# Side-chain changes in a minibinder against a bacterial secondary thiamine-phosphate synthase enzyme

A tryptophan in a loop is the most distinctive residue of this site on the target, a bacterial secondary thiamine-phosphate synthase enzyme. The site also takes in an acidic stretch and a short strand. Every structure and every effect on binding described here is predicted by computation, not measured.

Target sequence: MLKEFTIQTPSEGFVTITKQVAQIVEQCHGEKRLCHVFVPHTTAGVTINENADPDVVKDMLLALNHMVPDLAYQHGEGNSPAHVKASLVGSSVSVPIVNGTLYLGTWQGIYFCEFDGPRQRKFCVNIL

Starting binder, 83 residues: GALDLEDEEIRRRFEAMQRRYAGADDDNIEYNNVAIIRRAIQQGLSREEMEEMLRAFLRLVEKYGLSEEFRDFLEFLLRKLRQ

Structure prediction before any mutation:
């Protein structure tokens, strides 16, 4: 089963998508073992991290922005830092499905990571 | 686990919290924290783990000035852990 979503994103930030992903898992009938989330963009990604204290995301963005310095990049669009940050977080996550639900650790949420917004973006949920 | 979602008082409190956040943005701190607590109960976290979590959320209430309804919910769950 494959489902595509469209979301609105901030200029830079992590958008919680756990609920949307969990809903697709619940709708999927039959045997299911793995949930795959894929972001088909070069300046956005997806990651799994704590979704309780929003300062965790704030600190992650602060650190990512420090790790990706302002250099003399060659790309004419001027968004090379976004490309690098998207590569650092990655374009997909895989979550086991156990007893018909996402097997997330207690603190974990699924984030769509925007580095070059605001934009209308897509992500795909694939149930295997 | 240390708490039971089939406990009628606990179930009613979760339902009340869910109604409070109906239509809330997915980035709402309280909504996300309630979801985490439900998952923790479903996963059967120990009394010690659950208490640590609930106290951490009480610190978030203080840090962000979250609602009295959410604070009351957390304190209710802490009292239930003592039983």
């Amino acid at each position: 089963m494959l489902k595509e979503f469209t979301i609105q994103t901030p200029s830079e930030g992590f958008v919680t998508i756990t609920k949307q992903v969990a809903q697709i898992v619940e709708q999927c009938h039959g045997e299911k073992r793995l949930c795959h989330v894929f972001v088909p963009h070069t300046t956005a990604g997806v990651t799994i991290n704590e979704n309780a204290d929003p300062d965790v995301v704030k600190d992650m963005l602060l650190a990512l922005n420090h790790m990706v310095p302002d250099l003399a990049y060659q790309h004419g669009e001027g968004n090379s830092p976004a490309h690098v940050k998207a590569s650092l977080v990655g374009s997909s996550v895989s979550v086991p499905i156990v007893n018909g639900t996402l097997y997330l650790g207690t603190w974990q949420g699924i984030y769509f990571c925007e580095f070059d917004g605001p934009r209308q973006r897509k992500f795909c949920v694939n149930i295997l | 686990g240390a708490l039971d979602l089939e406990d009628e008082e606990i179930r009613r409190r979760f339902e009340a919290m869910q109604r409070r956040y109906a239509g809330a943005d997915d980035d709402n701190i309280e909504y996300n924290n309630v979801a985490i607590i439900r998952r923790a109960i479903q996963q059967g976290l120990s009394r010690e783990e659950m208490e640590e979590m609930l106290r951490a959320f009480l610190r978030l209430v203080e840090k962000y000035g979250l609602s009295e309804e959410f604070r009351d919910f957390l304190e209710f769950l802490l009292r239930k852990l003592r039983q």

The binder's second and third helices lie against target residues Asn51 to Asp55 and the loop carrying Trp107, while the binder loop before helix 2 reaches target Thr16, Lys19 and Gln20. Each variant is made from the best design so far and compared with it.

## 1. Y31A

Binder Tyr31, in helix 2, only grazes target Lys19. With alanine there, the modelled interaction is about the same, and the change is not kept. Ala31 makes no lasting target contact, which suggests that the ring contributes little in this design.

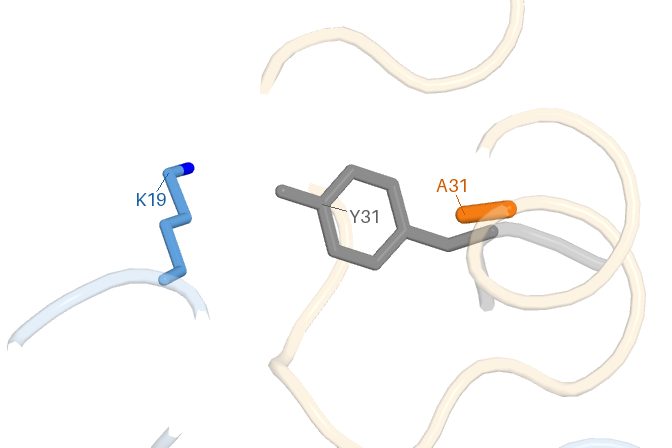
Y31A beside target Lys19, with the old side chain in gray, the new one in orange and target residues in blue. These views use one predicted model apiece and draw its polar contacts as dashes; the discussion ignores those that don't recur across predictions.

## 2. D26S+Q43S

Binder loop residue Asp26 rests against target Lys19 and hydrogen-bonds to Gln20, while Gln43 in helix 2 bonds to the target's Leu104 backbone and Thr106. The pair is expected to make little difference and is set aside. Ser26 bonds to the target's Thr16 backbone, and Ser43 scarcely reaches Thr106. New contacts elsewhere, including binder Ile36 against target Trp107, may offset the losses.

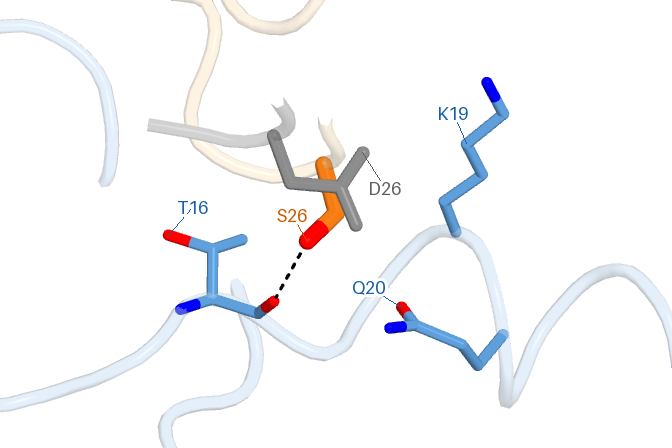
D26S with target Thr16, Lys19 and Gln20.

## 3. R39E+Y64L

Binder Arg39, in helix 2, lies against target Leu104 and Thr106 and hydrogen-bonds to the backbone of Gly105, Thr106 and Gln108. Binder Tyr64, in helix 3, bonds to target Asp53 and Asp55 and touches Pro54. The modelled interaction gets much weaker, so the starting design stays. No reliable bound arrangement emerges. Glutamate cannot donate arginine's hydrogen bonds and leucine lacks tyrosine's hydroxyl, so either change could be responsible.

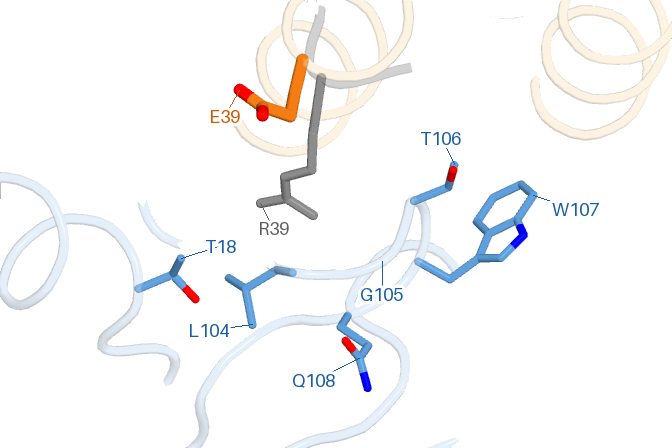
R39E with target Thr18 and Leu104 through Gln108.

## 4. R39L+L60H

Leucine replaces binder Arg39 at the target's tryptophan loop, and histidine replaces Leu60, which sits in helix 3 against target Ala52 and Asp53. This is expected to hurt greatly, and neither change is kept. The binder cannot be placed with confidence. Losing arginine's backbone bonds is again a plausible cause, although the more polar histidine may contribute.

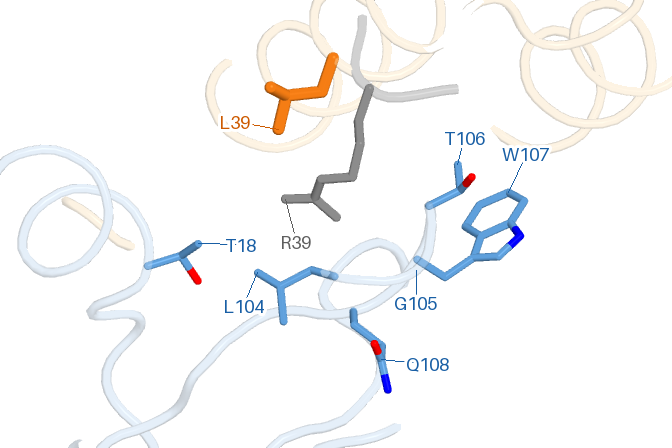
R39L with target Thr18 and Leu104 through Gln108.

## 5. A56R

Binder Ala56, in helix 3, just brushes target Trp107. With arginine, the modelled interaction gets stronger, and this becomes the best design so far. Arg56 forms a salt bridge with target Glu50 and lies against Trp107. Its long, positively charged side chain probably suits a spot where an aromatic ring and an acid are both within reach.

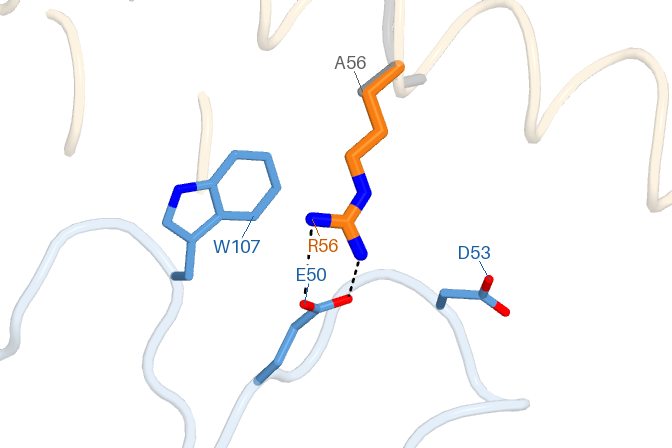
A56R with target Glu50, Asp53 and Trp107.

## 6. Y31D+N32S+K63H

In binder helix 2, Tyr31 now rests on target Lys19 and Asn32 on Asn51; in helix 3, Lys63 forms salt bridges with target Asp53 and Asp55. The modelled interaction gets weaker, and the variant is dropped. Asp31 gains a salt bridge to target Lys19, but Ser32 hardly reaches Asn51, and His63 only hydrogen-bonds to Asp55. The lost packing and charge pairing may together outweigh the gain.

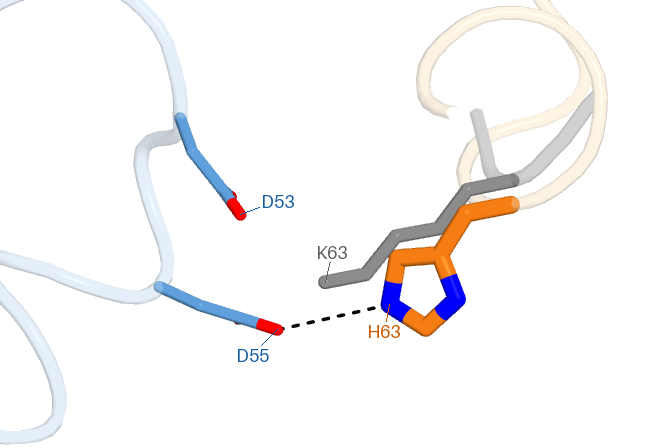
K63H with target Asp53 and Asp55.

## 7. I29V+A40L+R56Q

Binder Ile29 and Ala40, in helix 2, respectively contact target Pro54 and skim Thr106, while binder Arg56 engages Glu50 and Trp107. The combination is expected to hurt badly and is discarded. There is no dependable model of the complex to inspect. Glutamine gives up the charge that pairs with target Glu50, and leucine might crowd Thr106, but the effects cannot be separated.

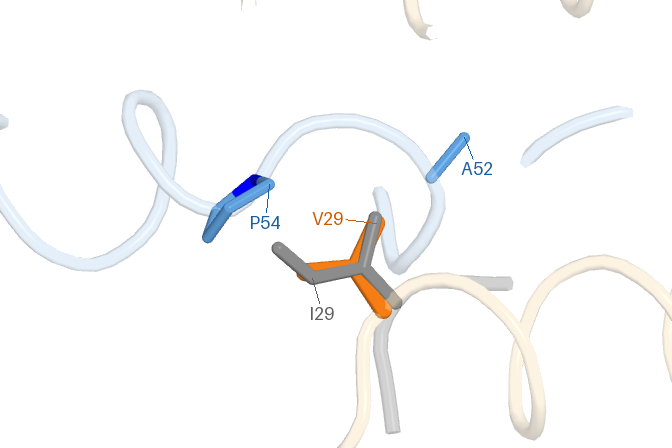
I29V with target Ala52 and Pro54.

## 8. I29Y+Q43L

Binder Ile29 sits against target Pro54, and binder Gln43 bonds to the Leu104 backbone and Thr106. Replacing both makes the modelled interaction far weaker, so neither change is retained. Tyr29 touches target Pro54 and Ala52 and bonds to the latter's backbone, while Leu43 makes only glancing contact. Binder Asp27, Asn32 and Ile36 lose their respective contacts with target Thr16, Asn51 and Thr106, perhaps because the bulky ring shifts helix 2.

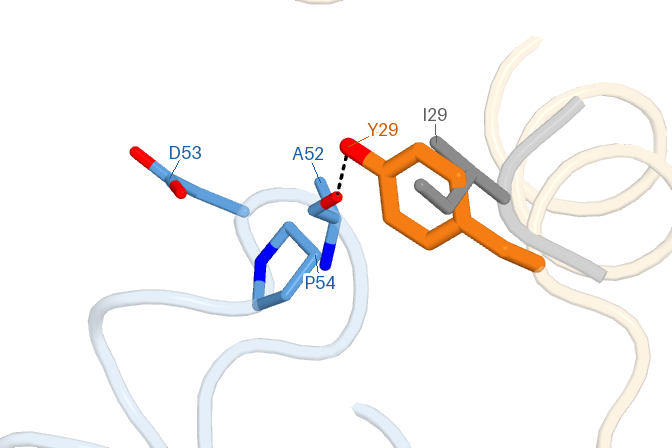
I29Y with target Ala52, Asp53 and Pro54.

## 9. R39K

Binder Arg39, which bonds to the target backbone at Gly105, Thr106 and Gln108, becomes lysine. The change is expected to hurt, and arginine stays. Lys39 touches target Thr106 but makes none of those bonds. Since the charge is preserved, the site probably favors arginine for its broad, hydrogen-donating guanidinium group.

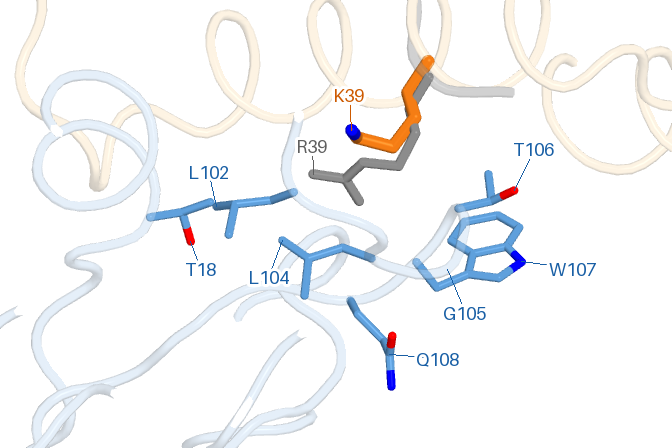
R39K with target Thr18, Leu102 and Leu104 through Gln108.

## 10. D26S+F57W

Binder Asp26 contacts target Lys19 and Gln20, and Phe57 in helix 3 lies against target Ala52 and Trp107. The modelled interaction gets stronger, and both changes are carried forward. Ser26 bonds to the target's Thr16 backbone, and Trp57 rests on Trp107. Binder Asn33 gains a bond to the target's Ala52 backbone, and binder Ile36 now meets Asn51 and Trp107. D26S brings no net gain in variant 2, which hints at a role for the larger ring, but neither change is tested alone.

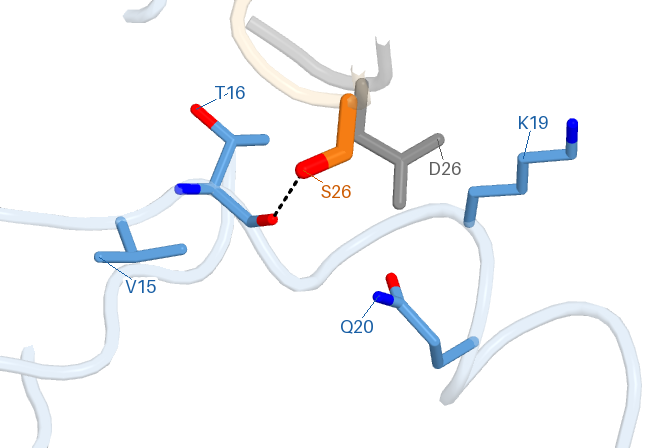
D26S with target Val15, Thr16, Lys19 and Gln20.

## 11. W57Y

Binder Trp57, lying against target Trp107, becomes tyrosine. A much weaker modelled interaction results, and the change is rejected. Tyr57 touches target Ala52 and Trp107, as phenylalanine does, while binder Ile36 loses Thr106. These contacts hardly explain so large an effect; one possibility is that the hydroxyl is poorly accommodated in nonpolar surroundings.

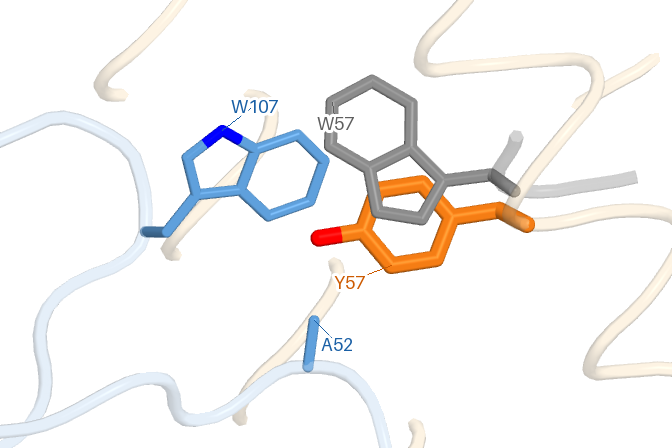
W57Y with target Ala52 and Trp107.

## 12. D27N

In the binder loop, Asp27 hydrogen-bonds to the side chain and backbone of target Thr16. Asparagine is expected to help and joins the best design so far. Asn27 keeps those bonds and also reaches the backbone of target Phe14. An amide can donate as well as accept hydrogen bonds, which likely matches this strand better than a carboxylate does.

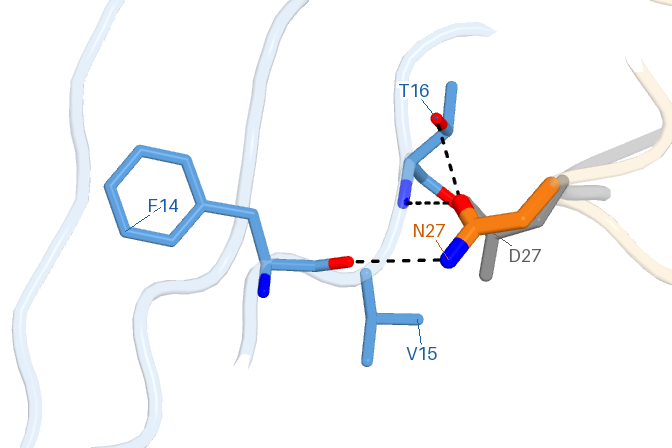
D27N with target Phe14, Val15 and Thr16.

## 13. S26P+E51D+W57L

Binder Ser26 bonds to the target's Thr16 backbone, binder Glu51 in helix 3 has no persistent target contact, and binder Trp57 meets Trp107. The modelled interaction gets stronger, and all three changes are kept. Pro26 rests on target Val15, Leu57 still meets Trp107, and Asp51 remains uninvolved, although several contacts with target Thr106 disappear. Proline may stiffen the binder loop, but its share is uncertain. Position 57 apparently does not require an aromatic ring.

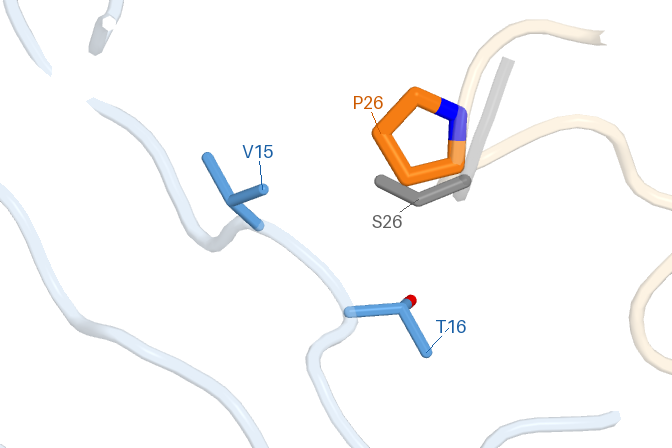
S26P with target Val15 and Thr16.

## 14. I29V

Binder Ile29, against target Pro54, is shortened to valine. The modelled interaction is essentially unchanged, and isoleucine stays. Val29 still covers Pro54, though binder Tyr31 loses a hydrogen bond that it now has with target Lys19. This tolerance suggests that the loss in variant 7 owes more to A40L or R56Q.

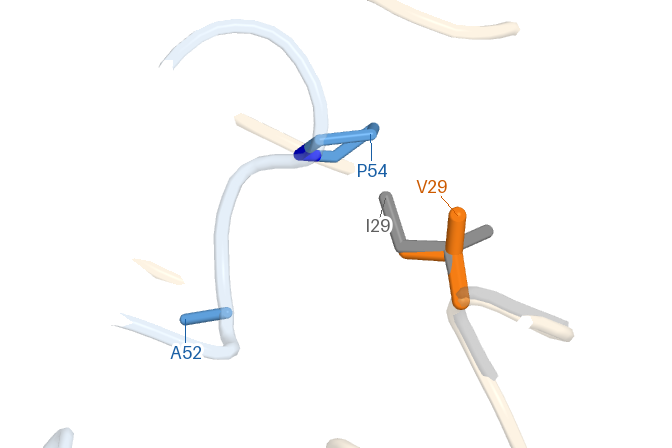
I29V with target Ala52 and Pro54.

## 15. R39Y

Binder Arg39 leans on target Leu104 and bonds to the backbone of Gly105, Thr106 and Gln108. Tyrosine here is expected to hurt and is not adopted. Tyr39 still touches Leu104 but bonds instead to the target backbone at Leu102 and Leu104, while binder Pro26, Tyr31 and Gln43 lose contacts. A hydroxyl seems unable to replace arginine's hold on the loop.

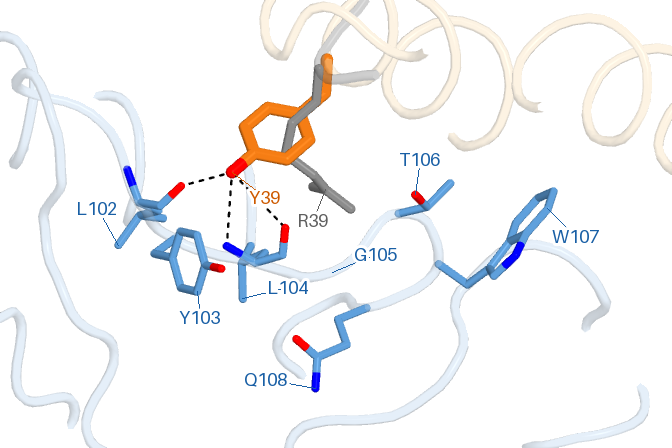
R39Y with target Leu102 through Gln108.

## 16. P26G+N32K

Binder Pro26 sits on target Val15, and binder Asn32 on target Asn51. With glycine and lysine, the modelled interaction gets much weaker, and the pair is dropped. Gly26 only grazes target Thr16, whereas Lys32 stays against Asn51 and adds a hydrogen bond. A looser loop without the Val15 contact could explain the loss, although lysine may carry its own cost.

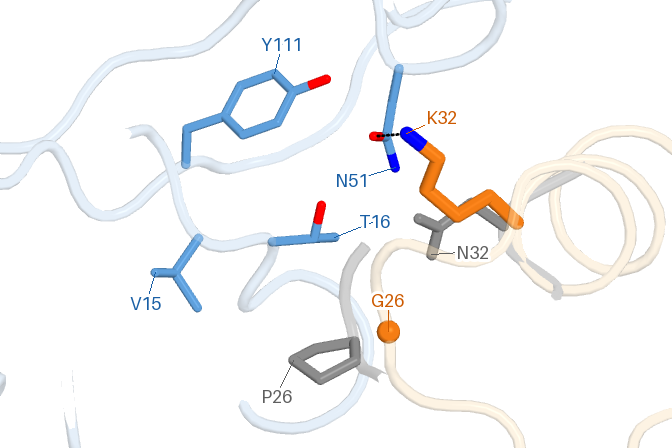
P26G+N32K with target Val15, Thr16, Asn51 and Tyr111.

## 17. Y31R+K63M

Binder Tyr31 touches and hydrogen-bonds to target Lys19, and binder Lys63 pairs with target Asp53 and Asp55. The variant is expected neither to help nor to hurt, and is not carried forward. Arg31 puts a positive charge near Lys19, and Met63 scarcely meets Asp53. The contacts would suggest a loss, so the original polar interactions may be worth little, perhaps because water competes for them.

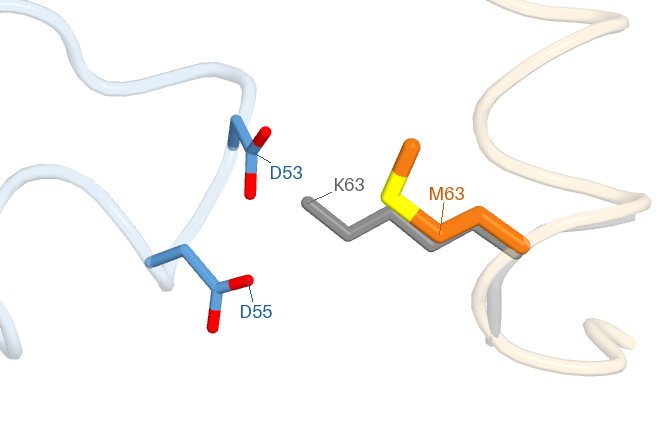
K63M with target Asp53 and Asp55.

## 18. N32Q+F70M+L81V

Binder Asn32 contacts target Asn51, while Phe70 and Leu81 in binder helix 4 have no stable target contact. The modelled interaction becomes far weaker, and none of the changes is kept. Gln32 adds a bond to Asn51, but binder Pro26 leaves target Val15, and binder Asn27 loses its bonds to the Phe14 backbone and Thr16 side chain. The longer glutamine may displace the binder loop, or Met70 and Val81, still off the interface, may disturb the fold.

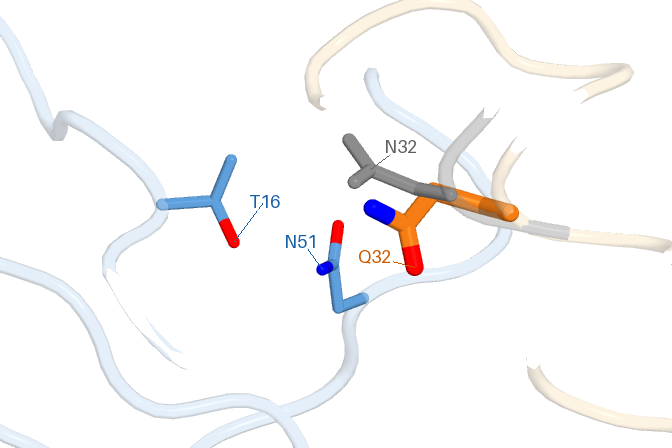
N32Q with target Thr16 and Asn51.

## 19. F14M+N32L+N33H

The binder's own Phe14, in helix 1, makes no lasting target contact. In helix 2, Asn32 touches target Asn51, and Asn33 touches target Ala52 and bonds to its backbone. Together the changes are expected to hurt, and they are left out. Leu32 contacts target Thr16 instead of Asn51, His33 preserves the Ala52 contacts, and Met14 stays off the interface. Replacing Asn32 is a plausible cause, though it is never tested alone.

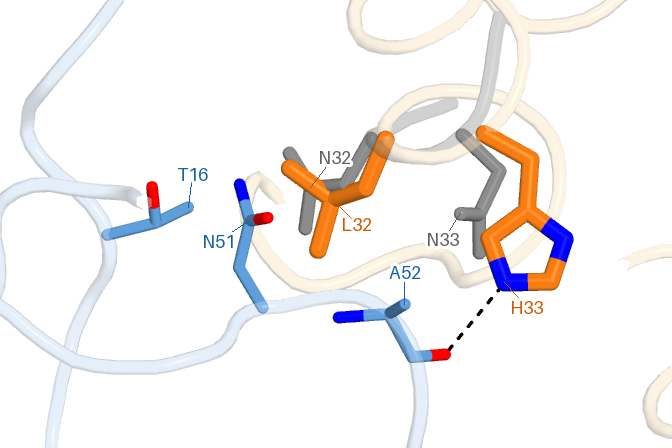
N32L+N33H with target Thr16, Asn51 and Ala52.

## The final design and what the target favors

The best design overall is variant 13, which carries D26P+D27N+E51D+A56R+F57L relative to the start. Its modelled interaction is much stronger than the starting design's, and its interface is predicted with confidence.

Final sequence: GALDLEDEEIRRRFEAMQRRYAGADPNNIEYNNVAIIRRAIQQGLSREEMDEMLRRLLRLVEKYGLSEEFRDFLEFLLRKLRQ

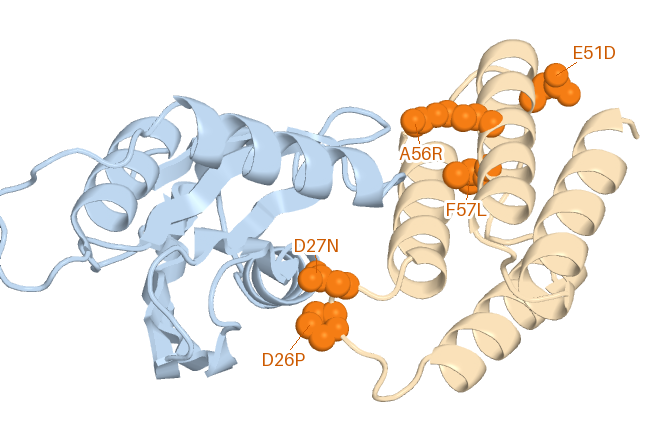
The whole final complex, with the target in pale blue, the binder in pale orange and side chains that differ from the start as orange spheres.

The predictions most clearly favor arginine at binder position 39 to hydrogen-bond with the backbone around target Trp107, arginine at 56 to span target Glu50 and Trp107, and asparagine at 27 to meet the target strand at Phe14 and Thr16. Each preference is supported by a change made alone.

They also favor nonpolar side chains around target Trp107, supplied by binder Ile36, Met53 and leucine or tryptophan at 57, with isoleucine or valine at 29 against target Pro54. Binder Pro26 against target Val15 and binder Asn32 against target Asn51 appear preferable, but only on the evidence of combined changes. Binder Asn33, Leu60 and Tyr64 cover the target from Ala52 to Asp55, though their separate contributions are untested. Binder positions 31 and 63 look more tolerant.

The predictions argue against replacing binder Arg39, even with lysine, and against tyrosine at 57. Less certainly, they disfavor a bulky ring at 29, glycine at 26 and replacements at 32. An added hydrogen bond does not by itself signal a stronger modelled interaction, particularly when contacts with the target's strand or tryptophan loop are lost alongside it.